# Redesigning a minibinder against a universal stress protein

The target is a universal stress protein from Nitrososphaerota.

Target sequence: MINAKETASVRRRFEKLFKNILIPFDLSTHSTRAFKVAVDVAKKYDSKLTLLTCLEGDAWHHKFYDARADAELIKKQKKASQKHLEKLETIARKNNVSVKSQIITSKSVVNDIVVFAKSRKYDLIVIGSHGRTGLDKAILGSVANGVSQKARCPVLIVK

Starting binder sequence: DDDDDLVTVVVSQTDADGKVTKRREEVPVSALADILANEAVSGTYDPEDNKITFHLPKGKVIEFYLED

Predicted complex (target, then binder):
């Protein structure tokens, strides 16, 4: 005789909407709003969240490469990003939402987001519509557009 | 909670002439997940209505709410 409790548990596992959600985060207001929307989605669907920050290298590093100065810049950028990510992780924990974060260095932010989502089988990307001018000075319109065009999973764009 | 197994959606269809038809459906969460995984192009979130909108091919739009 089939165990009804075990059968129901298997169905719910395969029936969950948005089980693993990827949220690209660039410290902008739009990416923060995207994260907050993802928390609301996760509260409803019991999703696991991953915050992904991509640090771009200096486009001119080849001409003026200084390994020590480059390492110090990346270290400083990582430290600042970690501080912001920890604040967001605290928000998710207070809402009983599973969250983790990762920082990668990237030469093509769109490609790295898409590959990261595919290789780790994320089933939703929640991304801000634009980046904002700041210390990192990212312009995000093209990243959101590029991700939505190339991703193999649904992309939720948050204004 | 049985609400996690069903979700109310508004399905909109725009034909080649620009005519829009709308209907409300109650769909299993697993069916919505399959539709979005296979067909969704992009979505937007409207914070005023707490509404998620996904655009699908051939003029189809699916809307649903995060809260009741």
């Amino acid at each position: 005789m089939i165990n009804a409790k075990e059968t129901a548990s298997v169905r719910r596992r395969f029936e969950k909407l948005f089980k693993n959600i990827l949220i690209p985060f660039d410290l902008s207001t739009h990416s923060t709003r995207a994260f907050k929307v993802a928390v609301d989605v996760a509260k409803k669907y019991d999703s696991k969240l991953t915050l992904l920050t991509c640090l771009e290298g200096d486009a001119w590093h080849h001409k003026f490469y200084d390994a020590r100065a480059d390492a110090e810049l990346i270290k400083k950028q990582k430290k600042a990003s970690q501080k912001h990510l920890e604040k967001l992780e605290t928000i998710a924990r207070k809402n009983n939402v599973s969250v983790k974060s990762q920082i990668i260095t990237s030469k093509s932010v769109v490609n790295d987001i898409v590959v990261f989502a595919k290789s780790r089988k994320y089933d939703l990307i929640v991304i801000g519509s634009h980046g904002r001018t700041g210390l990192d000075k990212a312009i995000l319109g093209s990243v959101a557009n590029g991700v939505s065009q190339k991703a193999r999973c649904p992309v939720l764009i948050v204004k | 909670d049985d609400d996690d197994d069903l979700v109310t959606v508004v399905v909109s269809q725009t034909d080649a002439d620009g005519k829009v038809t709308k209907r409300r459906e109650e769909v299993p969460v697993s069916a919505l997940a399959d539709i979005l995984a296979n067909e969704a192009v992009s979505g937007t979130y409207d914070p005023e209505d707490n509404k998620i909108t996904f655009h699908l091919p051939k003029g189809k739009v699916i809307e649903f709410y995060l809260e009741d």

All the structures and binding effects described here are computational predictions, and none has been measured.

## The binder's fifth strand and helix

The first step makes the change F64L in the binder, and the design ranks higher. Position 64, on the fifth strand, rests against target F18 with either side chain. Elsewhere, binder F54 gains contact with target L124, while binder L66 loses a backbone hydrogen bond to target K44. Leucine keeps the site hydrophobic with less bulk, which may let its neighbors settle more closely. This design becomes the parent sequence, on which further changes are built and judged.

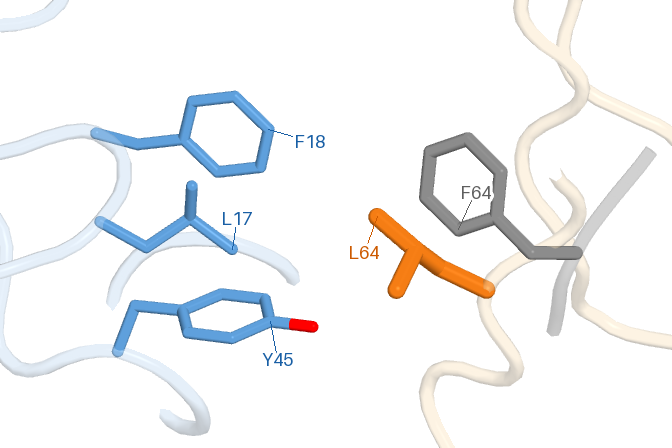
F64L beside target L17, F18 and Y45, with the old side chain in gray, the new one in orange and target residues in blue. Only one of the repeated predictions is pictured each time, with dashes for its possible hydrogen bonds; the text goes by what most predictions agree on, which may be fewer bonds.

Next comes A33R+D68Q, a predicted gain. On the binder's helix, A33 simply lies against target L17, whereas arginine hydrogen bonds to the backbone of target K16 and L17, despite the like charge of target K19 nearby. The terminal Q68 grazes target K44, where aspartate had no lasting partner. The binder also shifts, bringing its L36 onto target P154 and its L64 onto target L17. The hydrogen bonds are a plausible cause, though neither change is tested alone. Both are kept.

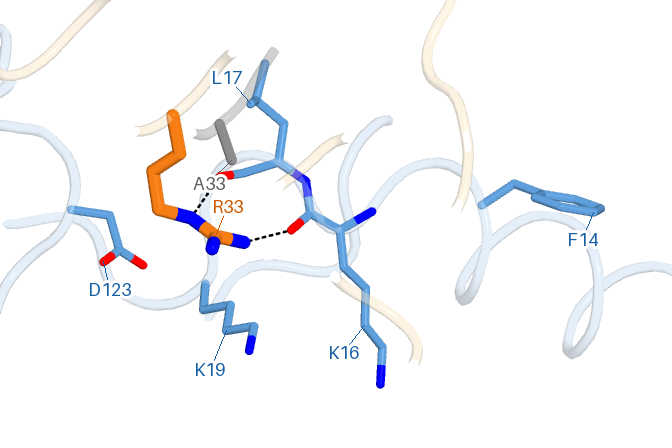
A33R with target F14, K16, L17, K19 and D123.

## Along the binder's strands

With S12A+V61A, the design is expected to be a stronger binder. These positions, on the first and fifth strands, have no persistent contact with the target before or after, so the contacts do not explain the gain. Both alanines enter the parent sequence.

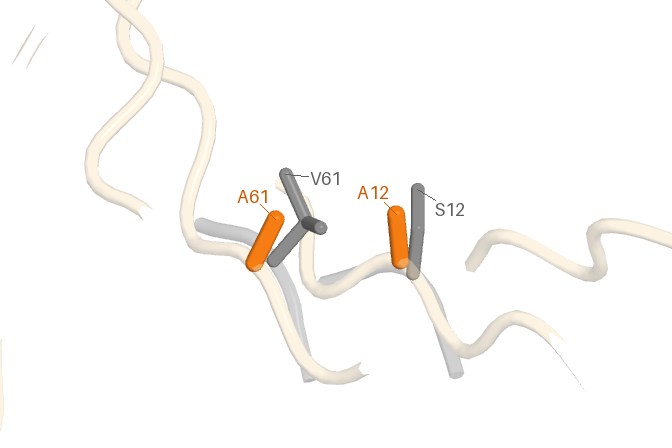
S12A+V61A, with no target residue near enough to be drawn.

A37V+G43S ranks lower. On the helix, A37 only skims target R152 and P154, and valine presses against both and against C153. On the third strand, G43 pairs backbone to backbone with target V155 and I157, as neighboring strands do in a sheet. Serine bonds to the V155 backbone and touches target L156, but the I157 pairing is gone, as is the contact of binder F54 with target L124. Added bulk at either site may pry the strands apart. The parent sequence stays.

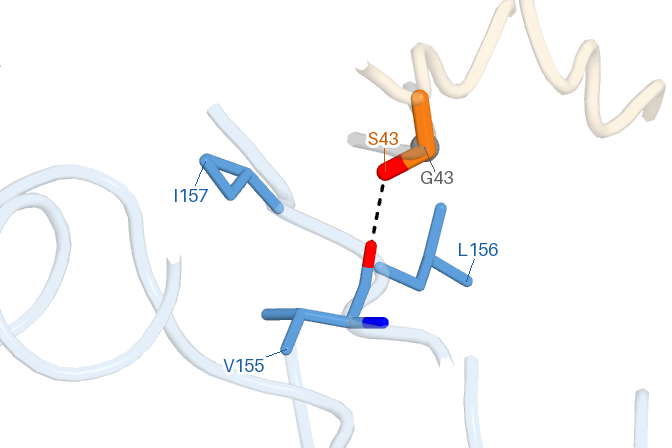
G43S next to target V155, L156 and I157.

The step L6I+V7A leaves the ranking about level. Both sites are on the first strand, at the fringe of the interface. Position 6 trades a faint contact with target R13 for one with target E15, and position 7 still brushes E15 but no longer reaches target Y45. Such glancing contacts seem to count for little, and neither change is kept.

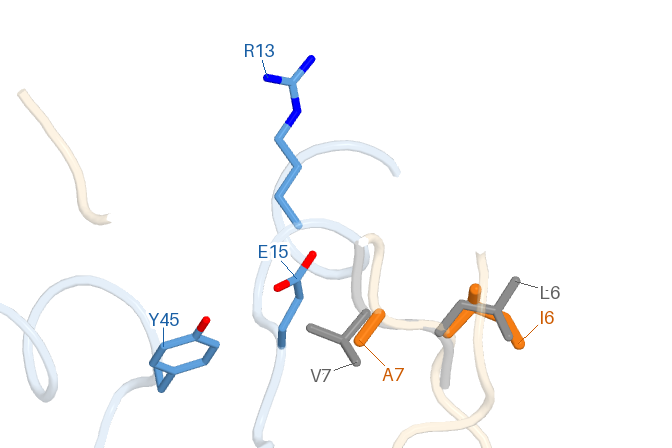
L6I+V7A near target R13, E15 and Y45.

L6K+G43N+L64Y brings a large predicted loss and is discarded. The variant cannot be placed reliably on the target, so only the old contacts offer clues: binder L6 grazes target R13, G43 pairs with the target strand, and L64 sits against target L17 and F18. Asparagine could crowd the pairing, and tyrosine could push a hydroxyl into a hydrophobic patch, but their effects cannot be separated.

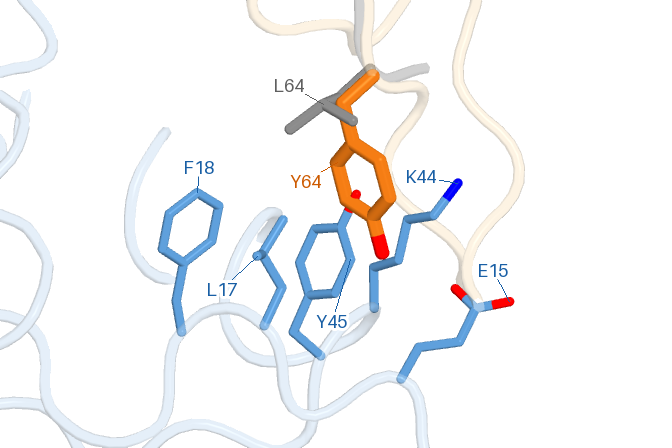
L64Y, with the variant overlaid on the earlier design's pose, among target E15, L17, F18, K44 and Y45.

## Around target L17, F18 and K44

R33H+L64T is expected to be a weaker binder. Histidine keeps the hydrogen bond to the backbone of target L17 and lies against L17 and D123, but gives up the bond to target K16. Threonine hydrogen bonds to target Y45 in place of leucine's packing against target L17 and F18. The new contacts apparently fail to repay what is lost, even with the like charge near target K19 removed. Neither change is adopted.

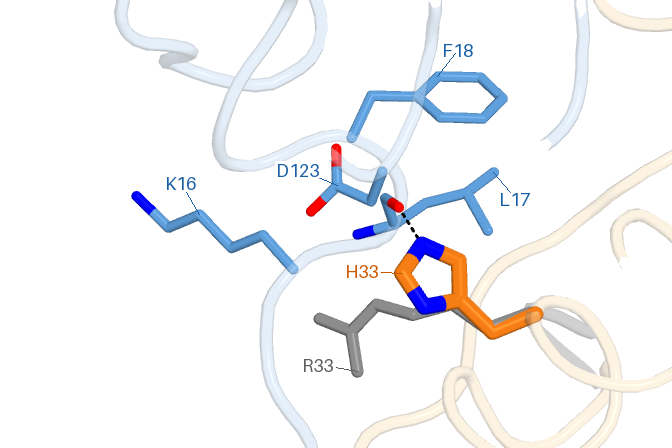
R33H, with the old binder overlaid on the new pose, beside target K16, L17, F18 and D123.

Y65F alone makes no clear difference to the ranking. This fifth-strand residue hydrogen bonds to target K44 through its backbone, which phenylalanine does just as tyrosine did. The hydroxyl appears dispensable, and the parent sequence is left as it is.

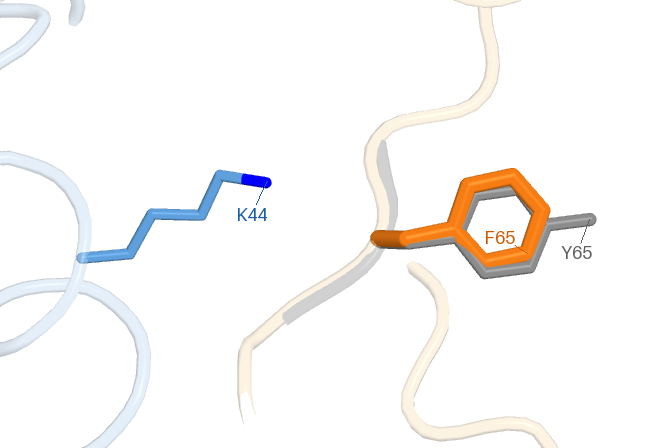
Y65F beside target K44.

For D5L+L64Y, the result is a far lower rank. In the parent sequence, the loop residue D5 only brushes target F14, while L64 covers target L17 and F18; the variant has no trustworthy bound model. Tyrosine at 64 has now accompanied a large loss with different partners, which casts suspicion on its size and polar tip without isolating it. Both changes are dropped.

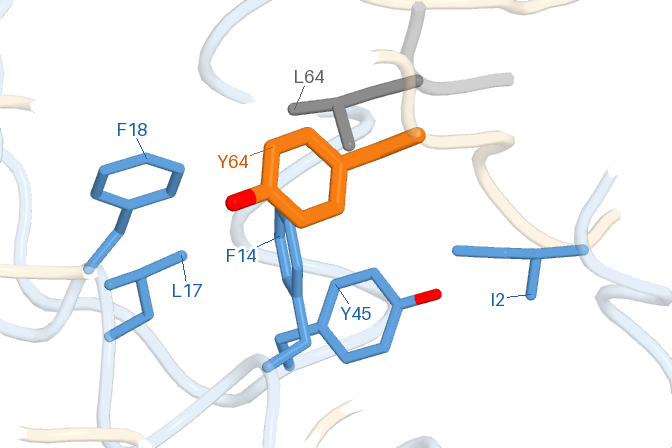
L64Y with target I2, F14, L17, F18 and Y45.

## Facing the target's strand

V7F+I52Y ranks far worse and is set aside. Binder V7 lightly touches target E15 and Y45, and I52, on the fourth strand, rests on target L156. With aromatic rings at both sites, no dependable binding arrangement emerges. Tyrosine may be too large or polar for the space beside L156, though the phenylalanine could also contribute.

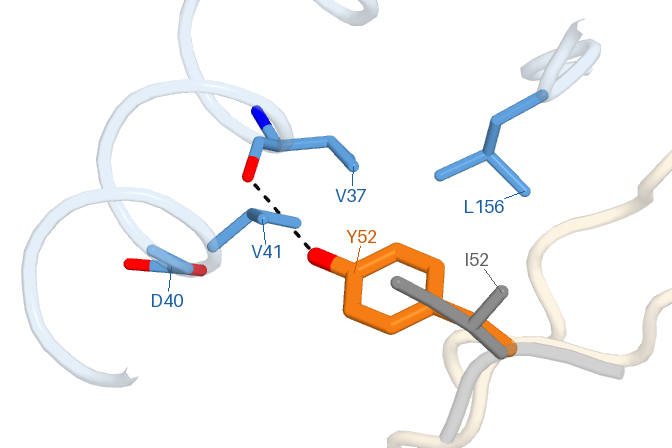
I52Y among target V37, D40, V41 and L156.

A much weaker binder is expected from V7D+F54V, whose position on the target is uncertain. Binder F54, also on the fourth strand, spans target F18, L124 and P154, a hydrophobic surface that valine is probably too short to cover. Aspartate at 7 would also bring a negative charge near target E15, and it suits a strand poorly. Either could be responsible, and neither is kept.

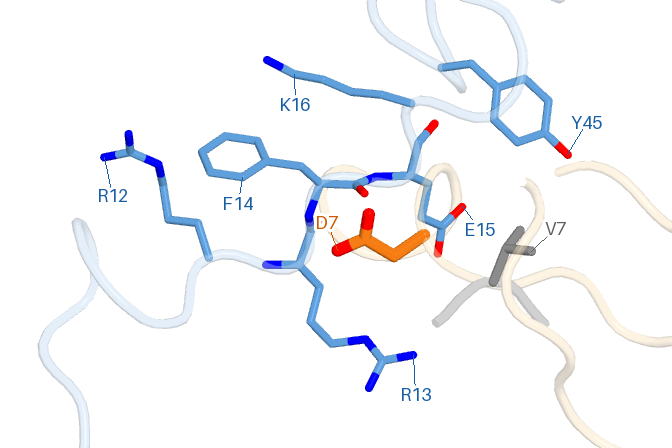
V7D, with the variant overlaid on the earlier design's pose, near target R12, R13, F14, E15, K16 and Y45.

The step L6E+G43F ranks far below the parent sequence and yields no convincing complex. Binder L6 has just a slight contact with target R13, whereas G43 holds its backbone against target V155 and I157. A phenyl ring where there was no side chain seems the likelier problem, since it could block that close approach. The pair is rejected.

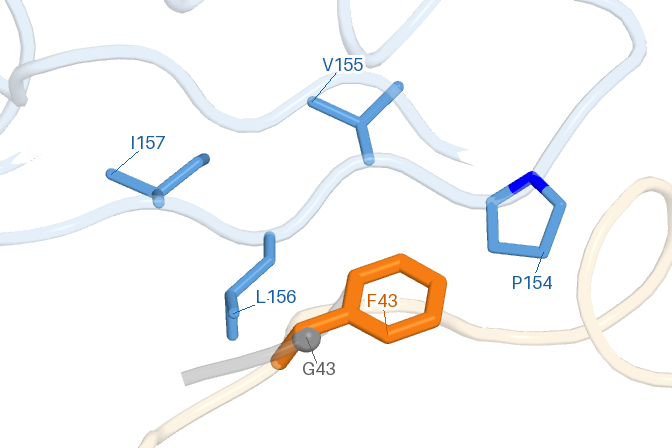
G43F beside target P154, V155, L156 and I157.

D5A+S42Y+Y65F ranks better. Alanine gives up the faint contact of D5 with target F14. On the third strand, Y42 only skims target V155 and I157, as serine did, and F65 retains the backbone bond to target K44. Elsewhere, binder V7 now sits more firmly against target E15. Since Y65F was neutral alone, the other changes or the combination probably matter, but the contacts give no clear reason. All three join the parent sequence.

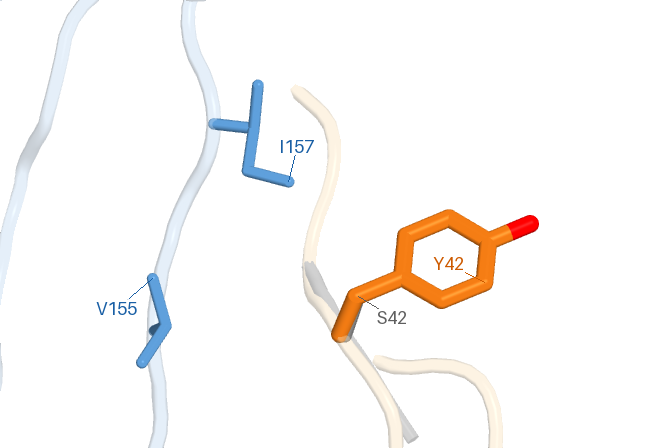
S42Y alongside target V155 and I157.

## The binder's helix, loops and adjoining sheet

A37P+D49E gives a large predicted loss. Proline leans on target P154, which alanine only grazed along with target R152, and loop position 49 has no stable target contact with either acid. A salt bridge in the parent sequence between binder D3 and target K19 disappears. Proline lacks the backbone NH used in helical hydrogen bonding, so a distorted helix is a reasonable inference. Neither change goes forward.

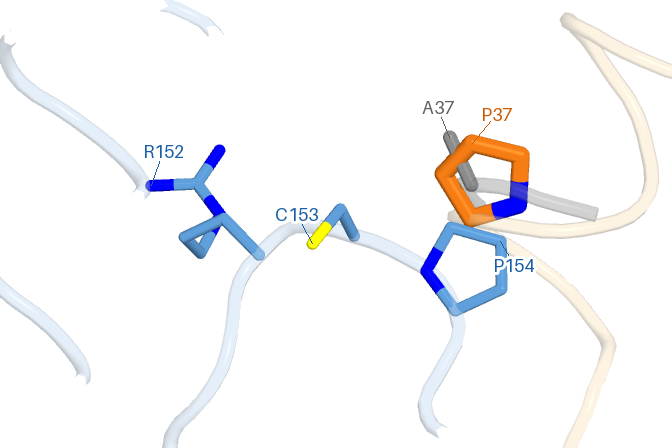
A37P near target R152, C153 and P154.

After D2E+I52L, the design ranks about the same. In the N-terminal loop, the salt bridge from binder D2 to target K16 fades to a passing contact. Leucine at 52 keeps target L156 and adds target V41, and binder Y42 settles onto target I157. The extra packing may offset the lost charge pair, or both may matter little. The parent sequence is unchanged.

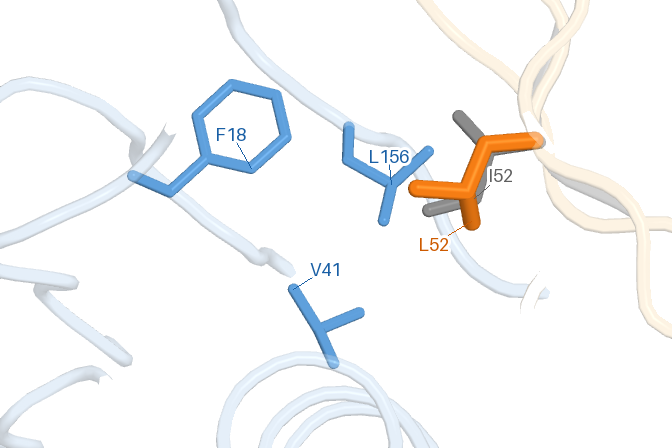
I52L with target F18, V41 and L156.

L36R+Y45F+L64V is expected to be a far weaker binder, and no reliable placement is found. All three sites provide packing in the parent sequence: L36 against target F18 and P154, binder Y45 against target V37, and L64 against target L17 and F18. Arginine would bring charge into a nonpolar patch, phenylalanine removes a hydroxyl, and valine shortens the reach from the fifth strand. The share of each is unknown, and all are dropped.

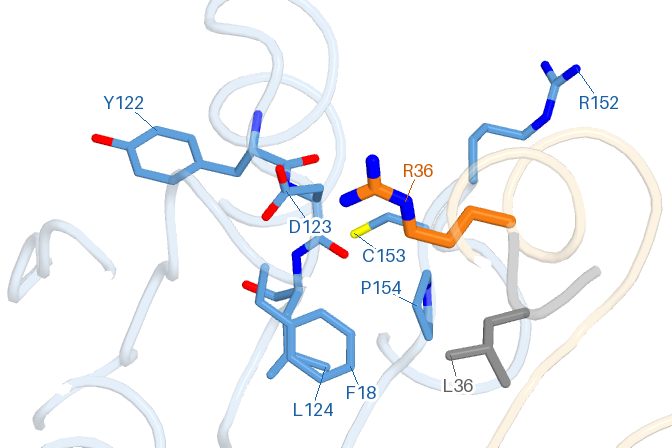
L36R, with the variant overlaid on the earlier design's pose, among target F18, Y122, D123, L124, R152, C153 and P154.

K58S has essentially no effect on the ranking. This loop position makes no sustained contact with the target as either lysine or serine, so its charge seems unimportant. The lysine stays.

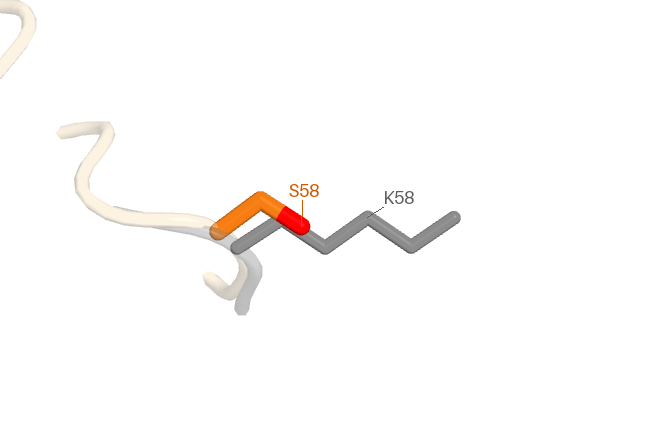
K58S, with no target residue within drawing range.

## The binder's third and fourth strands

With Y45V+F54V, the design ranks much lower and lacks a credible bound structure. The step removes the binder ring that meets target V37 and the one that spans target F18, L124 and P154. Valine generally suits strands, so lost coverage is a likelier explanation than backbone preference. Both variants containing F54V fare badly, though each carries another change. The parent sequence keeps its rings.

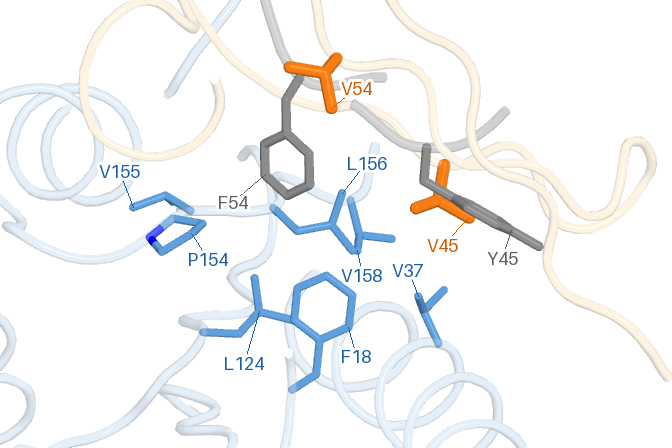
Y45V+F54V with target F18, V37, L124, P154, V155, L156 and V158.

G43M, made alone, produces a large predicted loss and is not kept. Glycine pairs with the backbone of target V155 and I157, while the methionine variant cannot be positioned with any certainty. Here the effect belongs to position 43. Together with the serine, asparagine and phenylalanine variants, this suggests that the pairing leaves little room for a side chain; fittingly, the variant with the smallest, serine, suffers least.

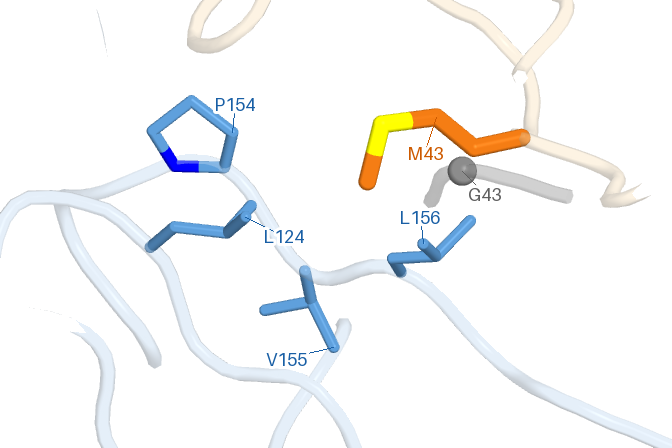
G43M beside target L124, P154, V155 and L156.

## The whole interface

The best design is the parent sequence carrying D5A+S12A+A33R+S42Y+V61A+F64L+Y65F+D68Q. It ranks far higher than the starting binder, and its interface is predicted with confidence.

Final binder sequence: DDDDALVTVVVAQTDADGKVTKRREEVPVSALRDILANEAVYGTYDPEDNKITFHLPKGKAIELFLEQ

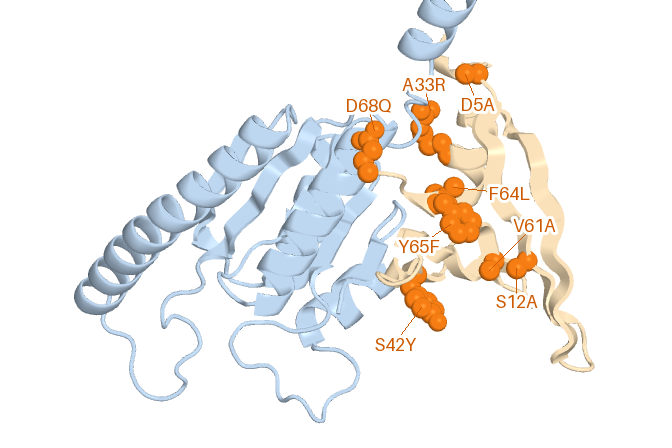
The final complex, with the target in pale blue, the binder in pale orange and side chains that differ from the start as orange spheres.

The predictions favor a binder that pairs a strand with target V155 and I157, using glycine at position 43, and surrounds that pairing with hydrophobic side chains. These are an aromatic ring at 54 over target F18, L124 and P154, leucine at 36 against target F18 and P154, and isoleucine or apparently leucine at 52 against target L156. At 64, facing target L17 and F18, leucine is preferred to phenylalanine. Binder V29 and L32 also cover target L17, while binder Y45 and L66 meet the target helix at V37, D40 and V41.

Polar contacts line the rim. Binder R33 bonds to the backbone of target K16 and L17, the backbone of binder F65 bonds to target K44, and binder D2 and D3 form salt bridges with target K16 and K19, respectively.

The clearest thing to avoid is a bulky side chain at binder position 43. On the less direct evidence of combined changes, the predictions also disfavor tyrosine or threonine at 64, valine at 54, tyrosine at 52, arginine at 36 and proline at 37. They favor a close backbone pairing flanked by well-fitted nonpolar side chains, with charges left at the edge.